The target is the divalent-cation tolerance protein CutA from the Microgenomates group.

Target sequence: MITGRRSVTMYYQVFVSAENQTQANDIVEVIVGKKLASGGMITHGPSRFWWKGKIASVDYYNISLFTIEKKYRDLENEVRRISPEEVSMIWRIPLDANPEFFKWIDQSLA

Starting nanobody, numbered sequentially along the chain: QVQLVETGGGLVQPGGSLRLSCTASGFTFSYYRMNWVRQAPGKGLEWLSGISPFLGTTYYADSVKGRFTISRDNAKNTLYLQMNSLQPDDTAVYFCARENYVKGRRILDYWGQGTQVTVSS

The predicted pose of the binder on its target:
């Protein structure tokens, strides 16, 4: 049995680059504090990137955030406002997860 | 329109204490990192302390660390600076300033009028 039309929330894991711990902390504090994401996790480590014709070897930061479709545009805009990077890496992937996780995201972003 | 109004300055003897307040209006106070900056007679601006908007993480210049305590009350739109063990070198106009990001650069975009603190016998 197929029910009629209903609203479907699209959930995302969003990733944001940062050059150092302070920058990553600033981004997460603002994004989570303004309820643009339900939470954020910061990881970092040895990284290799092609940059201006050479391979750069850096300790680089990756911020993982959880959000919904209607918040994403504002989230991206805030990151662009805050980040000093010449090329900010901001991307998202669809999140398929357990119902309790989705509920927590919804409640956190209400 | 953004407004920041400092109060609590005055004359105090060496070793004394003073508490400055800064009342904010015209913006969502809880969204912004806030700072205290001072200007001693004939000198440039000296950043003293900052406090983050949501977590309340505090930052201090070495010159005031251990003597000054920054705090905020987001419900009252008010920033505070508790100043202890004041010395004549602390004589200055003290400013409250809002921090913002413009194209990834941190700037102090709005300032109060300042409040005078004078430390002398």
């Amino acid at each position: 049995m197929i029910t009629g039309r209903r609203s479907v929330t699209m959930y995302y894991q969003v990733f944001v680059s940062a050059e150092n711990q302070t920058q990553a902390n600033d981004i997460v504090e603002v994004i989570v504090g303004k309820k643009l994401a339900s939470g954020g996790m910061i990881t970092h480590g040895p990284s290799r990137f092609w940059w201006k014709g050479k391979i750069a070897s850096v300790d680089y930061y990756n911020i993982s955030l959880f959000t919904i479709e209607k918040k994403y545009r504002d989230l991206e805009n805030e990151v662009r406002r805050i980040s000093p990077e010449e090329v900010s890496m901001i991307w998202r992937i669809p999140l398929d997860a357990n119902p309790e996780f989705f509920k927590w995201i919804d409640q956190s972003l209400a | 329109q953004v407004q920041l109004v400092e109060t609590g300055g005055g004359l105090v003897q060496p070793g004394g204490s003073l508490r400055l307040s800064c009342t904010a209006s015209g913006f969502t106070f809880s969204y912004y990192r806030m700072n205290w900056v001072r200007q001693a007679p004939g000198k440039g601006l000296e950043w003293l302390s900052g406090i983050s908007p949501f977590l309340g993480t505090t930052y201090y210049a070495d010159s005031v660390k251990g003597r000054f305590t920054i705090s905020r009350d987001n419900a009252k739109n008010t920033l505070y600076l508790q100043m202890n063990s004041l010395q004549p070198d602390d004589t200055a106009v003290y400013f409250c300033a809002r921090e913002n990001y413009v194209k990834g650069r941190r700037i102090l975009d709005y300032w109060g009028q300042g409040t005078q603190v004078t430390v002398s016998s």

Every structure here is a computer model, and every binding outcome is predicted from those models rather than measured.

## Mutant 1: Ser52Glu + Phe54Leu + Tyr101Leu

The starting nanobody is our first reference, the design to beat. In its CDR2 loop, Ser52 and the backbone of Phe54 hydrogen-bond to target Glu29, while the Phe54 ring lies against Glu29, Val30, Gly33 and Lys34. In CDR3, Tyr101 hydrogen-bonds to target Asp26 and rests on Arg81 and Ile82.

With the three substitutions, predicted binding is stronger, and this mutant becomes the reference. The nanobody shifts: Leu54 touches target Gly33, and Leu101 sits against Asp26 and Ile82, its backbone bonded to Arg81. Binder Arg33 gains a salt bridge to target Glu29, and binder Tyr31 and Lys103 add contacts, while Leu55 loses its hold. These gains may outweigh placing Glu52 near the similarly negative Glu29, but no single substitution can take the credit.

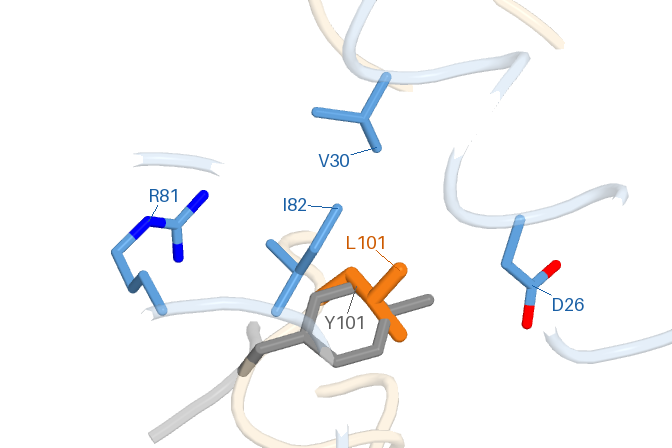
Tyr101Leu, with the old side chain in gray, the new one in orange, and target Asp26, Val30, Arg81 and Ile82 in blue. The close-ups each come from a single predicted structure, whose polar contacts are dashed; the description keeps to bonds found in a majority of the models.

## Mutant 2: Gly104Leu

Binder Gly104, in CDR3, makes a backbone-to-backbone hydrogen bond with target Ile82. Leucine here is predicted to be very harmful, and the model no longer places the nanobody reliably. Glycine can adopt backbone angles and fit spaces that other residues cannot, and the loop may need that freedom to approach the target.

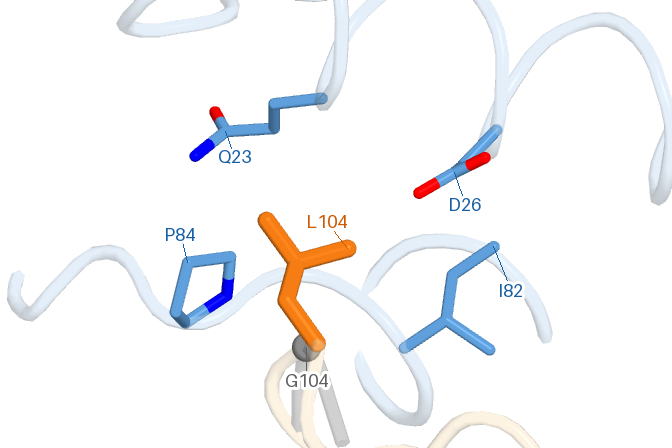
Gly104Leu beside target Gln23, Asp26, Ile82 and Pro84.

## Mutant 3: Lys103His

Next door, binder Lys103 hydrogen-bonds to the backbone of target Arg80 and pairs its own backbone with those of Arg81 and Ile82. Predicted binding is weaker with histidine, so lysine stays. His103 leans on Arg81 and bonds to its backbone, but the links to Arg80 and Ile82 disappear. Lysine's long, flexible side chain probably reaches the end of this target helix more easily than a short ring does.

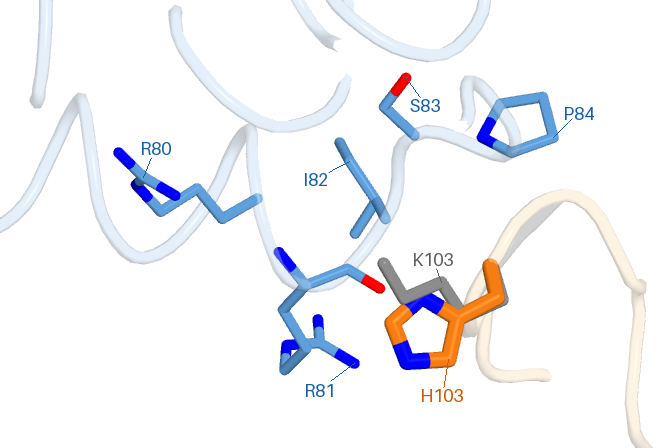
Lys103His with the target stretch from Arg80 to Pro84.

## Mutant 4: Tyr32His + Lys103Arg + Gly104Ala

Binder Tyr32, in CDR1, only grazes target Lys34, whereas Lys103 and Gly104 hold the target backbone from Arg80 to Ile82. Changing all three makes predicted binding much weaker, with no dependable model of the complex. Even conservative substitutions may disturb closely paired backbones. Losing Gly104 is a plausible cause, given mutant 2, but it is not isolated here.

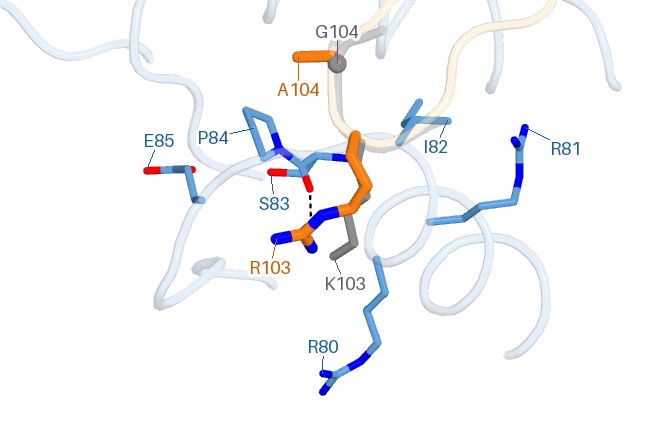
Lys103Arg + Gly104Ala alongside target residues Arg80 to Glu85.

## Mutant 5: Tyr32Leu + Leu101Ala + Arg106Lys

Along with the peripheral Tyr32, this mutant replaces binder Leu101, which lies against target Asp26 and Ile82, and binder Arg106, a CDR3 residue salt-bridged to Asp26 and Glu29. The combination is predicted to be very harmful and is dropped. Its placement is too uncertain to read contacts from. Alanine may leave a gap, and lysine may not span the acidic residues as arginine does.

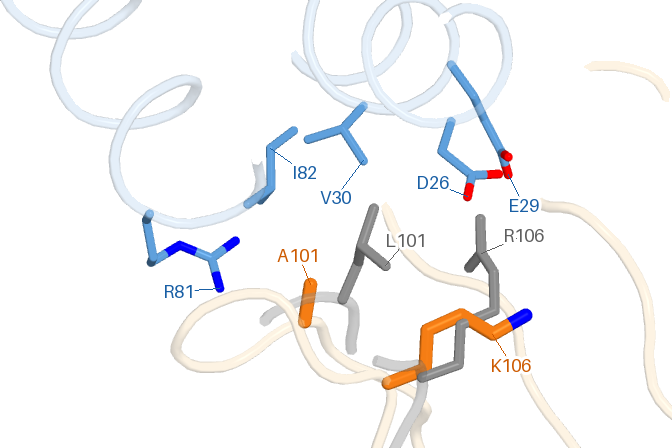
Leu101Ala + Arg106Lys overlaid on the reference pose, near target Asp26, Glu29, Val30, Arg81 and Ile82.

## Mutant 6: Leu54Phe + Val102Ser + Lys103Gly

Binder Leu54 touches target Gly33, Val102 brushes Arg81 and Ile82, and Lys103 bonds to the target backbone there. Predicted binding is far weaker after these substitutions, and no convincing arrangement emerges. Glycine removes the lysine side chain and may loosen CDR3, although the returning phenylalanine or the serine could also contribute.

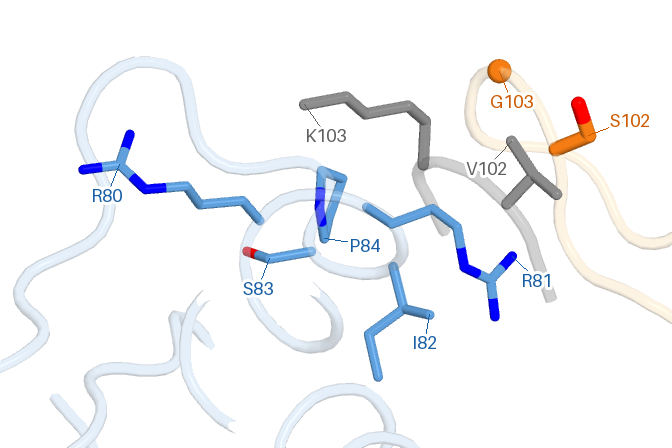
Val102Ser + Lys103Gly superimposed on the reference pose, with target Arg80 to Pro84.

## Mutant 7: Tyr31Asn + Arg33Pro + Lys103Arg

In the binder's CDR1, Tyr31 covers target Gly33 and Lys34, and Arg33 pairs with target Glu29. Lys103 supplies its backbone links in CDR3. Replacing them together is predicted to be severely harmful, leaving the binding geometry unresolved. Possible costs include the loss of an aromatic surface, the loss of a salt bridge and the constraint that proline puts on a backbone.

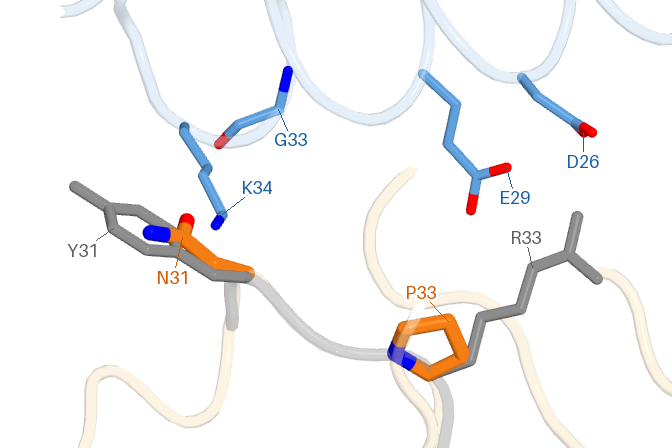
Tyr31Asn + Arg33Pro placed on the reference pose, beside target Asp26, Glu29, Gly33 and Lys34.

## Mutant 8: Arg106Gly

This substitution removes the binder side chain that bridges target Asp26 and Glu29. Predicted binding becomes much weaker, and the model cannot settle on a trustworthy complex. Position 106 seems to need a side chain large enough to reach this face of the helix, and glycine may also make the loop too flexible.

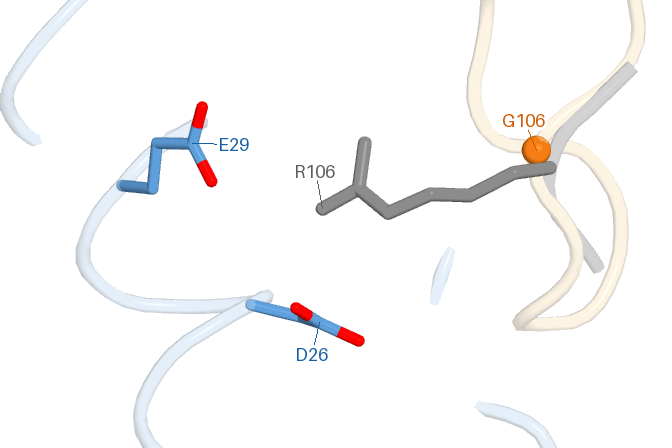
Arg106Gly overlaid on the reference pose, facing target Asp26 and Glu29.

## Mutant 9: Tyr31Glu + Leu54Gln + Gly104Trp

Binder Tyr31 and Leu54 both meet target Gly33, while Gly104 bonds to the backbone of Ile82. This set is predicted to be highly harmful, so mutant 1 remains the reference. With no reliable structure, the explanation is tentative: polar side chains may cover Gly33 poorly, and tryptophan adds great bulk where leucine alone is already costly.

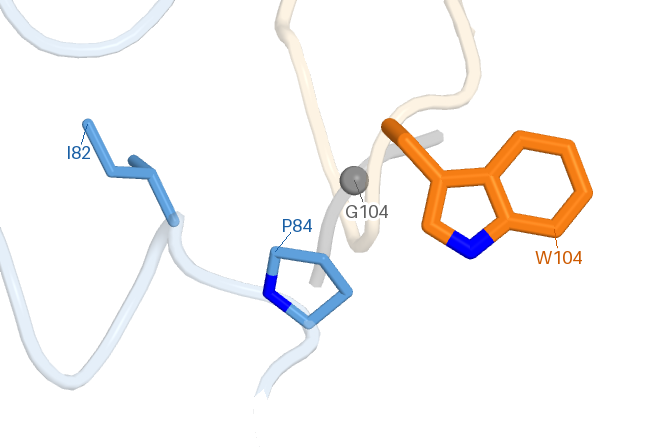
Gly104Trp mapped onto the reference pose, next to target Ile82 and Pro84.

## Mutant 10: Pro53Ile

Binder Pro53, in CDR2, makes only glancing contact with target Glu29. With isoleucine, predicted binding is much stronger, and the substitution joins the reference.

Ile53 nestles against Glu29 and hydrogen-bonds to it through its backbone. Neighboring Leu54 now also reaches target Glu29 and Val32. Proline has no backbone NH to donate, so replacing it likely supplies a missing partner for the glutamate, while the branched side chain adds contact surface.

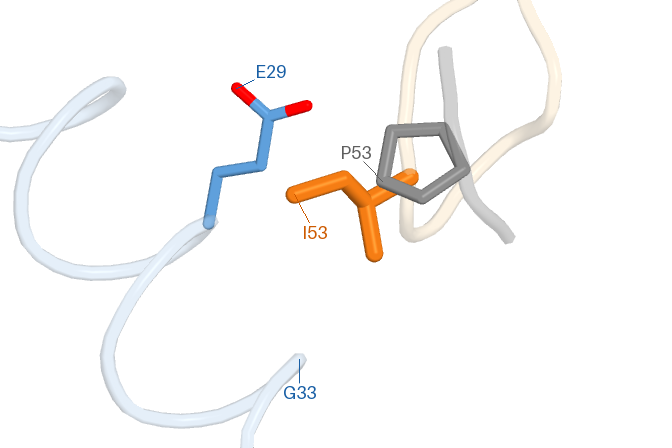
Pro53Ile with target Glu29 and Gly33.

## Mutant 11: Leu101Tyr

Binder Leu101 rests on target Asp26 and Ile82, with its backbone bonded to Arg81. Restoring the starting tyrosine is predicted to be very harmful. Tyr101 hydrogen-bonds to Asp26 and still contacts Arg81 and Ile82, but the nanobody moves. Binder Tyr31 loses its bond to target Lys34, and Lys103 loses those to Arg80 and Ile82. Accommodating the larger side chain apparently costs more than the new hydrogen bond returns.

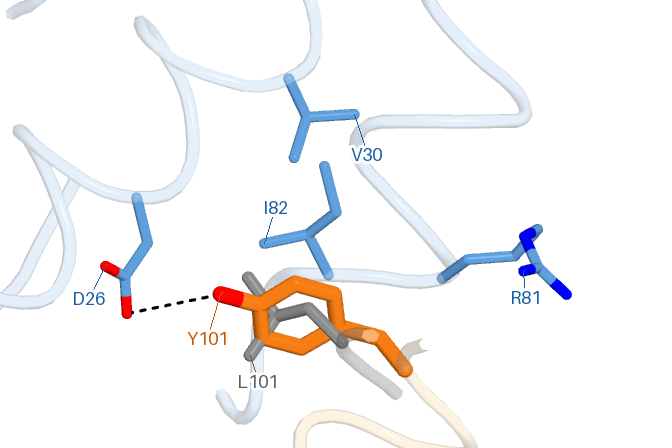
Leu101Tyr among target Asp26, Val30, Arg81 and Ile82.

## Mutant 12: Leu101Arg

The same leucine, beside the negatively charged target Asp26, now becomes a positively charged arginine. Predicted binding is again far weaker. Arg101 keeps leucine's contacts and forms a salt bridge with Asp26, but binder Arg106 loses its bridge to Glu29. The arginines may compete for one acidic patch, and a long, charged side chain may fit poorly in a spot suited to a compact, nonpolar one.

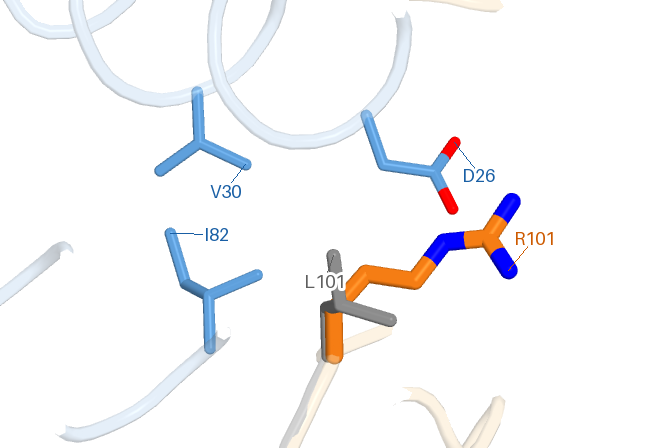
Leu101Arg near target Asp26, Val30 and Ile82.

## Mutant 13: Tyr31Trp

Binder Tyr31 lies over target Gly33 and Lys34 and hydrogen-bonds to the Lys34 backbone. Tryptophan is predicted to be harmless but brings no clear gain, so the reference keeps tyrosine. Trp31 retains only the packing against Lys34, which suggests that an aromatic ring along the lysine matters more than the hydrogen bond.

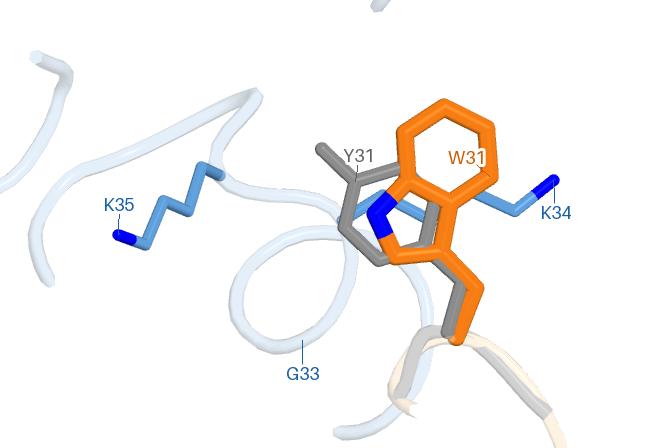
Tyr31Trp beside target Gly33, Lys34 and Lys35.

## Mutant 14: Arg106Trp

Binder Arg106 forms salt bridges with target Asp26 and Glu29, and here it gives way to a large, neutral ring system. The substitution is predicted to be helpful and is carried into the new reference.

Trp106 hydrogen-bonds to Asp26 and spreads across Asp26, Glu29 and Val30. Elsewhere in the binder, Arg33 picks up a salt bridge to Asp26 and Leu101 reaches Val30. Tryptophan probably suits this mixed surface because it offers both a hydrogen-bond donor and a broad nonpolar face, while Arg33 balances the charge.

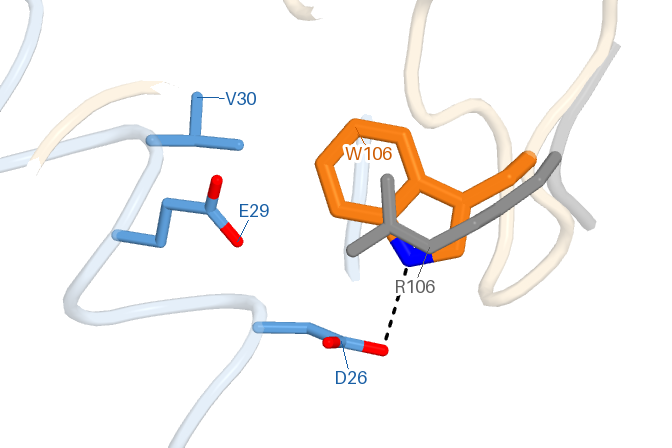
Arg106Trp facing target Asp26, Glu29 and Val30.

## Mutant 15: Tyr31Phe

Binder Tyr31 still touches target Gly33 and Lys34 and bonds to the latter's backbone. Phenylalanine removes just its hydroxyl. Predicted binding is essentially unchanged, and the reference stands. Like tryptophan, Phe31 gives up the hydrogen bond and the Gly33 contact but stays against Lys34, further evidence that the ring does the useful work.

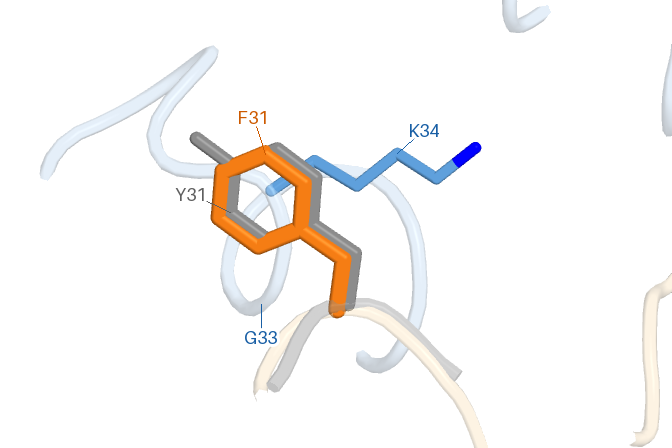
Tyr31Phe with target Gly33 and Lys34.

## Mutant 16: Leu101Phe

Binder Leu101 now fits against target Asp26, Val30 and Ile82, with its backbone still bonded to Arg81. Phenylalanine makes predicted binding weaker, so leucine is retained. Phe101 has all the same partners, and the contacts alone do not explain the result. A rigid, flat ring may simply match the space less well.

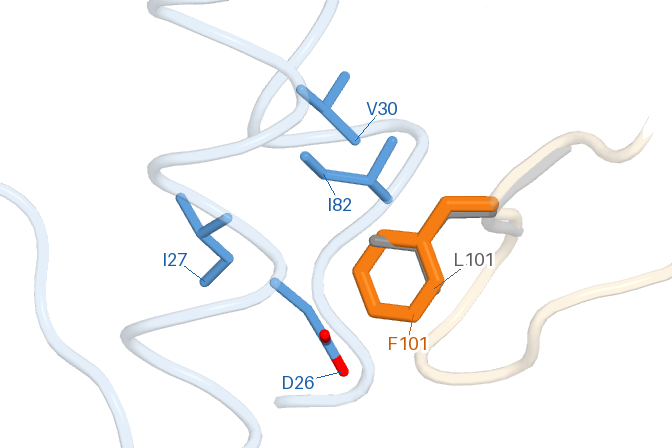
Leu101Phe among target Asp26, Ile27, Val30 and Ile82.

## Mutant 17: Tyr31Ile + Leu101Val + Gly104Pro

These substitutions replace the binder's ring on target Lys34, shorten the leucine against Val30 and Ile82, and alter the glycine paired with the Ile82 backbone. Together they are predicted to be very harmful, and no credible binding geometry remains. Proline is a natural suspect, since it stiffens the loop and removes a backbone NH, but its effect cannot be separated from the others.

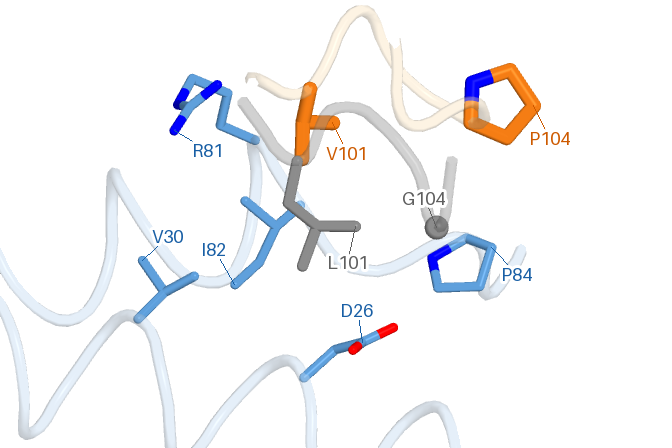
Leu101Val + Gly104Pro near target Asp26, Val30, Arg81, Ile82 and Pro84.

## The resulting design

The best design is mutant 14, with much stronger predicted binding than the starting nanobody. It carries Ser52Glu + Pro53Ile + Phe54Leu + Tyr101Leu + Arg106Trp.

Final sequence: QVQLVETGGGLVQPGGSLRLSCTASGFTFSYYRMNWVRQAPGKGLEWLSGIEILLGTTYYADSVKGRFTISRDNAKNTLYLQMNSLQPDDTAVYFCARENLVKGRWILDYWGQGTQVTVSS

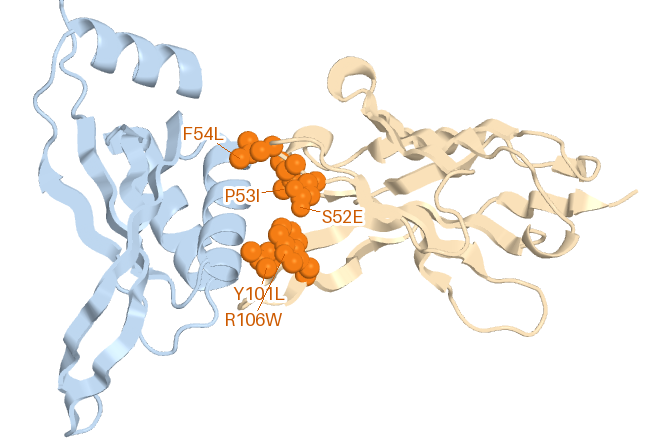
The whole final complex, with the target in pale blue, the binder in pale orange and the side chains that differ from the start as orange spheres.

## What CutA wants from a binder

Along the target helix from Asp26 to Lys34, the predictions favor close packing supported by polar contacts. Binder Arg33 pairs with the acidic Asp26 and Glu29, while tryptophan at 106 covers them and Val30, outperforming arginine. Binder position 53 favors isoleucine over proline, probably for both its backbone NH and its packing, with Leu54 alongside. Tyrosine, phenylalanine and tryptophan serve about equally at 31. Glu52 is never tested alone, so its charge near target Glu29 is not a feature to copy on trust.

Around target Arg80 to Ile82, the predictions favor a CDR3 that pairs backbone to backbone, with lysine at 103 and glycine at 104. Binder Asn100 adds a hydrogen bond to Arg81, and a medium-sized, nonpolar leucine at 101 spans the two target regions.

The models argue against aromatic or arginine side chains at 101, histidine at 103, bulk at 104 and stripping the side chain from 106. They also suggest that a new hydrogen bond or salt bridge can be a poor trade when it disturbs the contacts around it.